A phenylalanine near the start of the target's chain marked out this site: it stood at the beginning of a greasy helix, with binder side chains gathered around its ring. The target was a TonB C-terminal domain-containing protein from Hymenobacter, possibly just one domain of it, and the binder was a helical minibinder of 64 residues. All the structures and outcomes here were predicted by computer, and none was measured.

Target sequence: MRYSCPAISFSYFKRFLLTLLVGGGLGMLSHSAQAQNQLPQDAESPFRLLPNYEKVYTYVERMPVFKNGGNEGLMAFIKKNRPTLPAGAKGLFMDFVVDKSGKPTQAKLITVPSGITIPTSTYQEVGRLLKEMEFVPGQQGGRAASVSFTVPLARSK

Starting binder: GLEEAQKLFRKGIKIFKKYRSKKKLEEYFSENEEEFDEYLDEMDDDDFDRFAMEAAYLLRKAAQ

Predicted structure:
């Protein structure tokens, strides 16, 4: 009998996606009154404030671009340097901020399913990746902007 | 594959934007879980990464 590892299913992936909404649900619905069911889909660029009052956008007019080949180059860079998937995880994702200088900051590692302990070695592997990542910064209103960005890092096959 | 999964996912994004309801989005995802799985099973690693990155982007864009 051929042994195969199960691939990440949509049930696991949807749980990850839905956590992106939960993290933003601290009652910060500042523009909900404007969303009276007829705003254009891309009319607003929502943001959150850091402790130093710096804005971090979730979407901007010009999204950040990985300097070595954009999204395709970023995928290739990660694939070449694939972090170790923590034991028990079906997927490992990273949410981070590309700052105004084009550098990743505030990285958060997310396992699927949630609650998997991430070993120090995985944090160290990802830390080395982050040091080598460079982006053309995102732009909002013609100015450099800090923008949230999410990438898959590893998954079971 | 990828194109079919992206199309199906964008329908969910339209539902979320229209109703501003995480519950309705979750229901849509659950109702279509088998179809999503079918398309995901056809993907290689590169296509899954493309799907995952676009899905996260679209959701953040839609979430205000």
């Amino acid at each position: 009998m051929r042994y195969s590892c199960p691939a990440i299913s949509f049930s696991y992936f949807k749980r990850f996606l839905l956590t992106l909404l939960v993290g933003g649900g601290l009652g910060m619905l500042s523009h909900s009154a404007q969303a009276q069911n007829q705003l254009p889909q891309d009319a607003e660029s929502p943001f959150r404030l850091l402790p130093n009052y710096e804005k971090v956008y979730t979407y901007v007019e010009r999204m950040p671009v990985f300097k070595n080949g954009g999204n395709e180059g970023l995928m290739a860079f990660i694939k070449k340097n694939r972090p170790t998937l923590p034991a028990g995880a079906k997927g490992l994702f990273m949410d981070f901020v590309v700052d105004k200088s084009g550098k990743p900051t505030q990285a958060k590692l997310i396992t699927v399913p949630s609650g998997i302990t991430i070993p120090t070695s995985t944090y160290q592997e990802v830390g080395r990746l982050l040091k080598e990542m460079e982006f053309v910064p995102g732009q909002q209103g013609g100015r450099a902007a800090s923008v949230s960005f999410t990438v898959p890092l590893a998954r079971s096959k | 594959g990828l194109e079919e999964a992206q199309k199906l996912f964008r329908k969910g994004i339209k539902i979320f934007k229209k109703y501003r309801s995480k519950k309705k989005l979750e229901e849509y995802f659950s109702e279509n879980e088998e179809e999503f799985d079918e398309y995901l099973d056809e993907m290689d690693d590169d296509d899954f990464d493309r799907f995952a990155m676009e899905a996260a982007y679209l959701l953040r864009k839609a979430a205000q």

That phenylalanine was the target's F10, and its helix continued through F13, K14, L17, L18 and L21. The binder's second helix lay along this stretch. Its third helix touched it too, while reaching across to the target's M75 and to a strand bearing T150, P152 and R155. Each step mutated the best design so far, which we will call the parent sequence, and was compared with it.

We began with K18H+Q64S, which ranked about the same as the parent sequence and was not kept. Binder position 18, in the first helix, had no lasting contact as either lysine or histidine. At the binder's very end, serine retained the glutamine's contact with the target's P46 and added one with Y59, to no evident benefit.

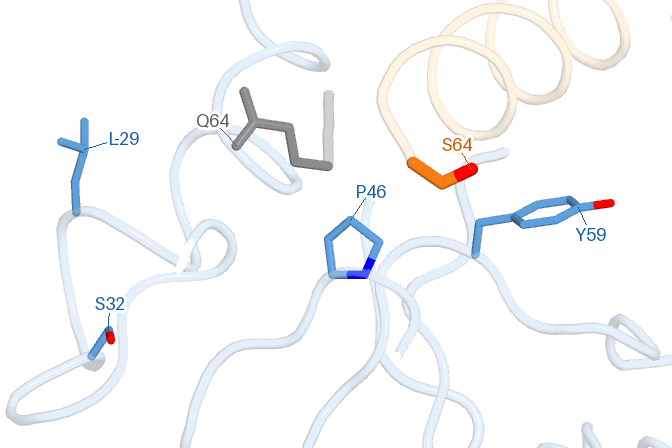
Q64S is shown near the target's P46 and Y59, with the old side chain gray, the new one orange and target residues blue, as in every close-up. Each close-up shows one of several predicted models, with close polar atoms joined by dashes; the discussion ignores those that don't recur across predictions.

F36Y, in the second helix, ranked worse. The binder's phenylalanine had rested against the target's F10, and tyrosine touched both F10 and F13. Although some other contacts appeared, the binder's S30 lost its hydrogen bond to the target's K14, and E33 lost its salt bridge to that lysine. The added hydroxyl may have been awkward among these rings, nudging the helix away from its polar partner.

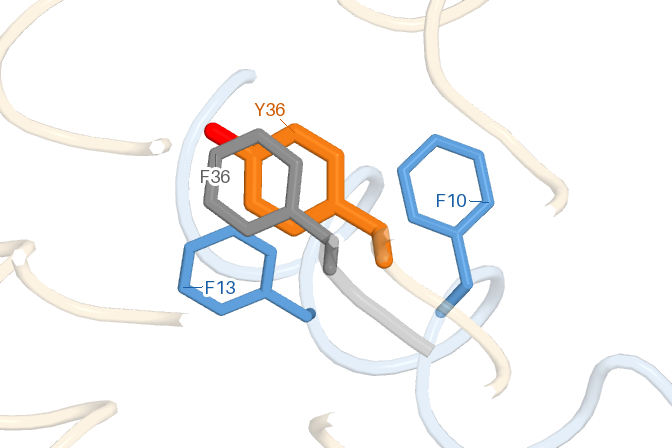
F36Y is shown with the target's F10 and F13.

With E33T+F48D, the design ranked far worse, and no reliable binding arrangement emerged. The binder's E33 had paired with the target's K14 and hydrogen-bonded to the backbone of S11, while F48, in the third helix, had leaned on the target's I8, F93 and R155. Threonine is short and uncharged, and aspartate brought a charge into largely oily surroundings. Either could have done the damage.

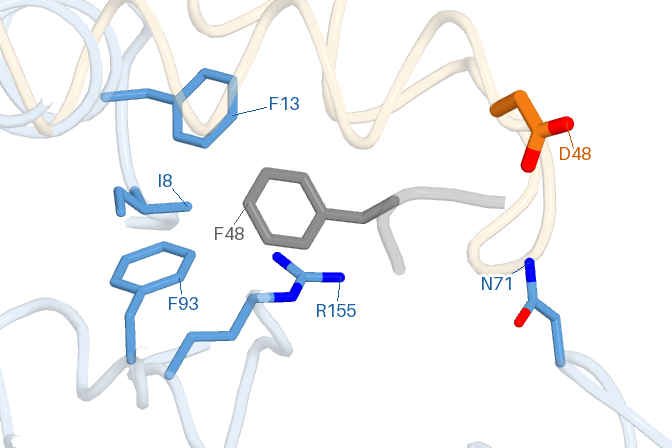
F48D, laid onto the earlier design's pose, is shown among the target's I8, F13, F93 and R155.

The next step, F48I alone, also ranked worse. Isoleucine still touched the target's R155 but no longer reached I8 or F93, and new contacts from the binder's E33 and F51 to the target's F10 did not compensate. Being hydrophobic was apparently not enough here; the reach of the flat ring seemed to matter.

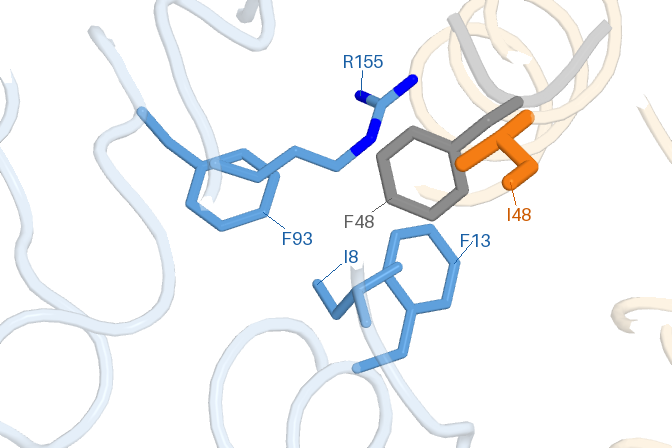
F48I is shown with the target's I8, F13, F93 and R155.

M53E ranked far worse, leaving the binder without a dependable placement. From the middle of the third helix, methionine had nestled among the target's N71, M75, F149 and P152. Glutamate is of similar length, but burying a carboxylate with no positive partner means stripping away its water for little return, which probably explains the result.

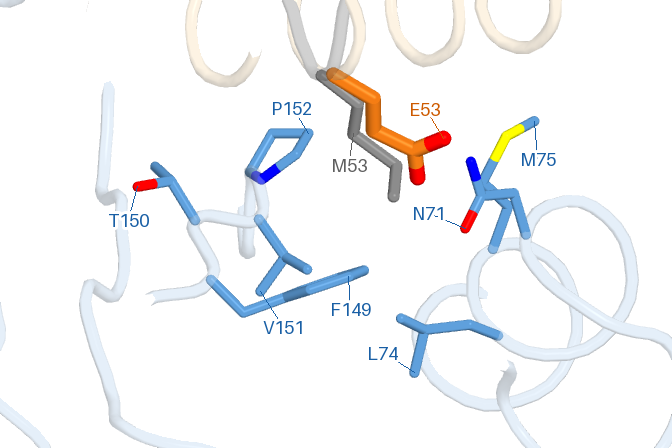
M53E, laid onto the earlier design's pose, is shown among the target's N71, M75, F149 and P152.

Then came Y57H+R60K, near the end of the third helix, which ranked better and became the parent sequence. Histidine lay against the target's Y59 and M63, as tyrosine had. Where arginine had hydrogen-bonded to the target's T150, lysine did the same, bonded to S148, touched T58 and formed a salt bridge with D95. A flexible, positive side chain suits such a patch of hydroxyls beside an acid, but the two mutations arrived together, so neither could claim the gain.

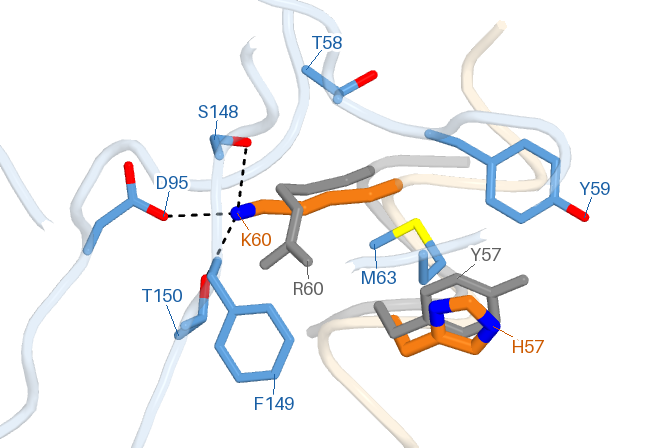
Y57H+R60K is shown with the target's T58, Y59, M63, D95, S148 and T150.

A56I ranked better still and was carried forward. Alanine, on the third helix, had touched only the target's T150. Isoleucine kept that contact and extended to the target's F16 and L20, so it likely filled a hydrophobic gap between strand and helix. The surroundings adjusted as well: the binder's M43 gained a backbone hydrogen bond to the target's R155, while H57 let go of the target's M63.

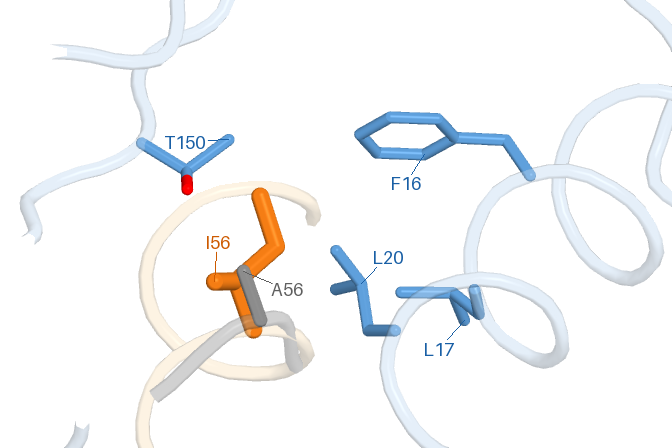
A56I is shown with the target's F16, L17, L20 and T150.

Back in the second helix, D37T ranked far worse, and the model could no longer place the binder with confidence. The aspartate had hydrogen-bonded to the backbone of the target's F10. The first turn of a helix has unpaired backbone NH groups, and a carboxylate is well suited to capping them. Threonine, neutral and branched, presumably could not take over that job.

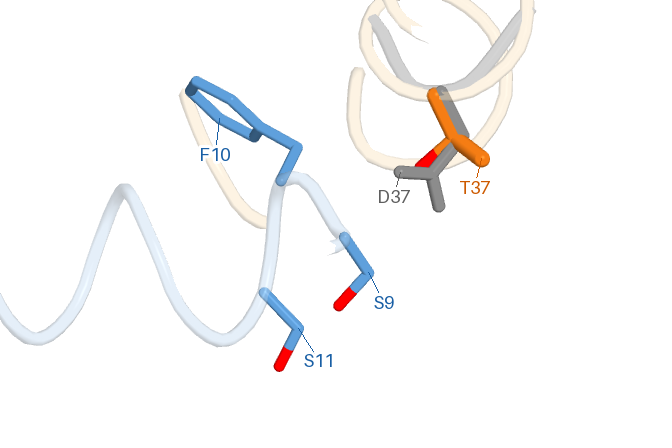
D37T, laid onto the earlier design's pose, is shown beside the target's S9, F10 and S11.

F29L, in the same helix, ranked better and joined the parent sequence. Leucine touched the target's F10 and K14, just as phenylalanine had. Elsewhere, the binder's F51 gained contact with F10, and its E33 lost a hydrogen bond to the target's S11. The smaller side chain may have let its neighbors settle around F10, though the contacts did not clearly explain the gain.

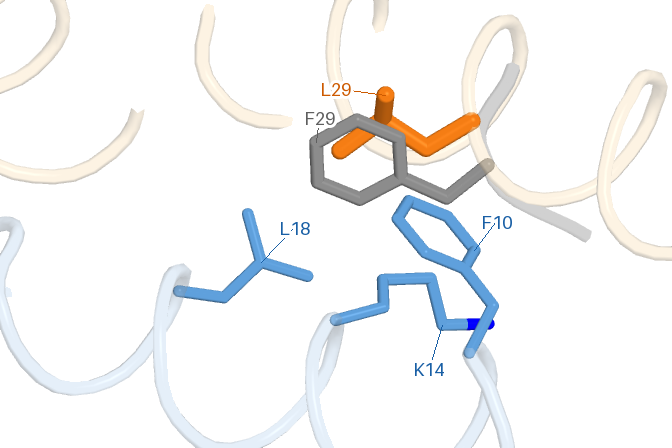
F29L is shown with the target's F10, K14 and L18.

Restoring arginine with K60R left the ranking essentially unchanged, so lysine stayed. In this parent sequence, lysine hydrogen-bonded to the target's S148 and T150. Arginine kept T150 and exchanged S148 for contact with T58 and a salt bridge to D95. Either positive residue seemed to serve, which cautions against crediting lysine alone for the earlier paired improvement.

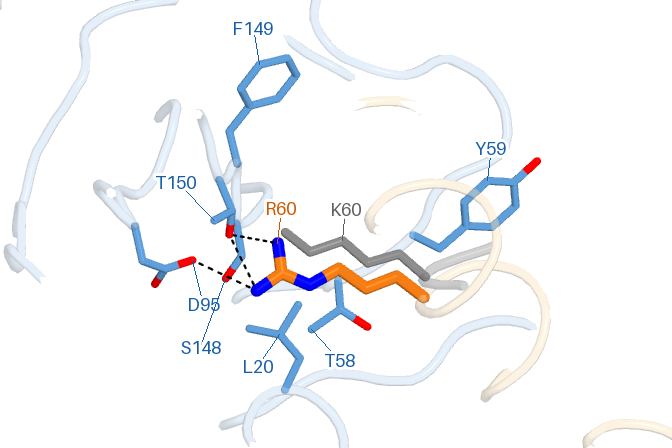
K60R is shown with the target's T58, D95, S148 and T150.

K22A+K23E, early in the second helix, ranked level with the parent sequence and was set aside. The binder's K22 had lain across the target's L18 and L21 and hydrogen-bonded to the backbone of L18, whereas alanine only grazed those leucines. Position 23 had no stable partner with either charge. Further along, the binder's L59 and K60 picked up the target's L26 as a few other contacts fell away, so gains and losses may have balanced.

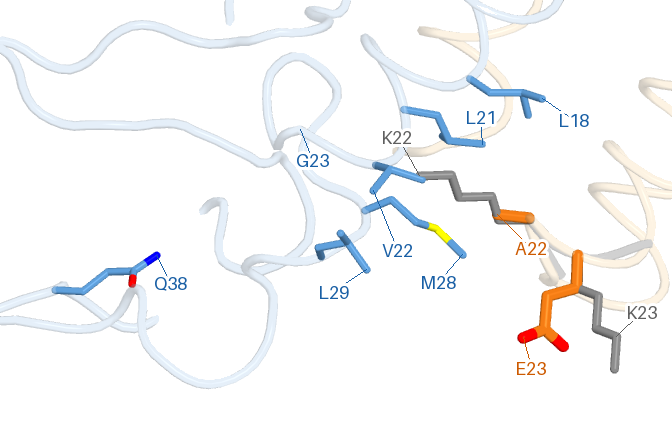
K22A+K23E is shown near the target's L18, L21 and V22.

For F51Y+A52D, in the third helix, the ranking was far worse. Phenylalanine had touched the target's F10 and F13, and tyrosine kept only F13. Alanine had fitted against the target's F13 and P152; aspartate kept P152 and paired with R155. The binder shifted, and its D45 lost a salt bridge to that same arginine, while L40 and F48 lost the target's F10 and I8, respectively. Added polarity in a snug hydrophobic region was the likely trouble, though the blame could not be divided.

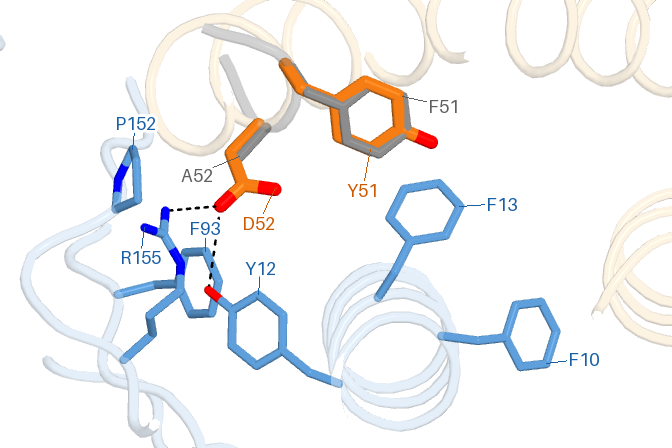
F51Y+A52D is shown with the target's F10, F13, P152 and R155.

R50G ranked neither better nor worse, and the arginine was retained. From the third helix, it had formed a salt bridge with the target's E72 and rested on M75. Glycine merely brushed M75, while the binder's M53 gained the target's V151. The salt bridge was apparently dispensable, as ion pairs often are when water can reach them.

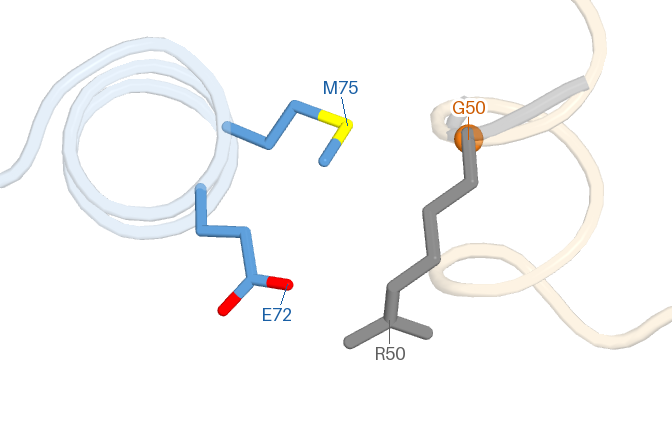
R50G is shown with the target's E72 and M75.

Trimming a second-helix side chain with L40V gave a design that ranked worse. Leucine had pressed against the target's F10, but valine only skimmed F10 and I8. One carbon shorter and less comfortable in a helix, it probably left the ring less well enclosed.

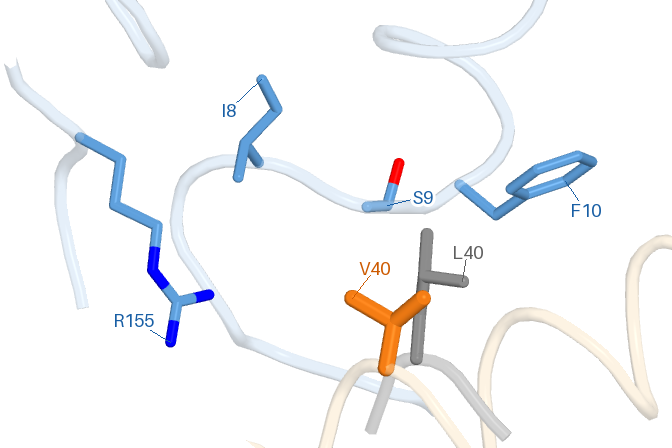
L40V is shown with the target's I8, S9 and F10.

K23W+K61Y made no real difference to the ranking and was not adopted. Even tryptophan found no persistent partner at binder position 23. At position 61, late in the third helix, tyrosine lay against the target's Y59 as lysine had, and elsewhere the binder's D46 lost some contact with the target's K79. Extra aromatic bulk seemed to offer little at these margins.

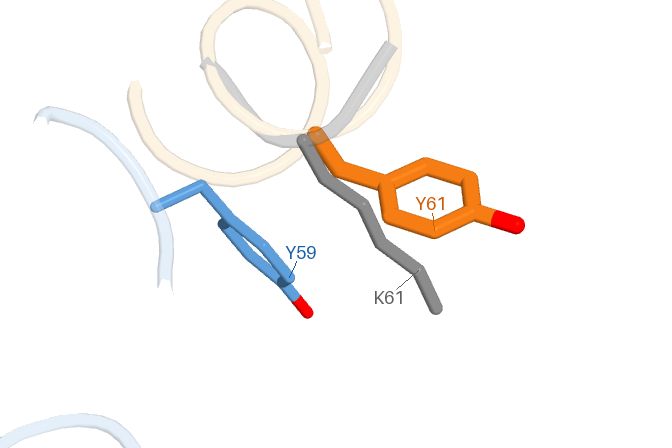
K61Y is shown beside the target's Y59.

D41M ranked far worse, with no trustworthy complex predicted. This aspartate, late in the second helix, had made only glancing contact with the target's P6, so its contacts did not explain the collapse. Its charge, or its effect on the binder's own shape, may have mattered.

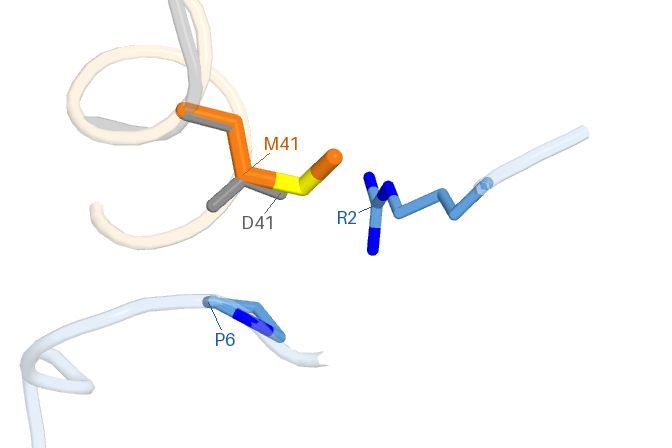
D41M, laid onto the earlier design's pose, is shown near the target's R2 and P6.

The best design overall carried F29L+A56I+Y57H+R60K. It ranked far better than the start, and its interface was predicted with confidence.

Final binder: GLEEAQKLFRKGIKIFKKYRSKKKLEEYLSENEEEFDEYLDEMDDDDFDRFAMEAIHLLKKAAQ

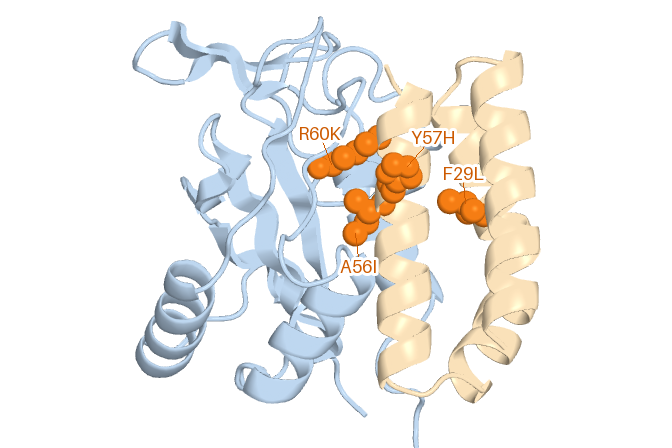
The whole final complex is shown with the target pale blue, the binder pale orange and the side chains that differ from the start as orange spheres.

So what did this target want? The predictions favored a close hydrophobic fit around its F10, supplied by leucines at binder positions 29 and 40 and phenylalanine at 36. Along the third helix, they favored phenylalanine at 48, methionine at 53, and isoleucine at 56 to reach the target's F16 and L20. The binder's F51 and A52, changed only together, were best left nonpolar.

Among the binder's polar residues, the predictions favored aspartate at 37 for the backbone of the target's F10 and, for unclear reasons, aspartate at 41. Its S30 and E33 engaged the target's K14, though neither was tested alone. Histidine at 57 with either lysine or arginine at 60 suited the region around the target's Y59 and T150, while binder positions 18, 22, 23, 50, 61 and 64 tolerated the changes tried. The things to avoid, by these predictions, were charges or hydroxyls in the hydrophobic center, shorter side chains at 40 and 48, and assuming that a residue with little contact was free to change.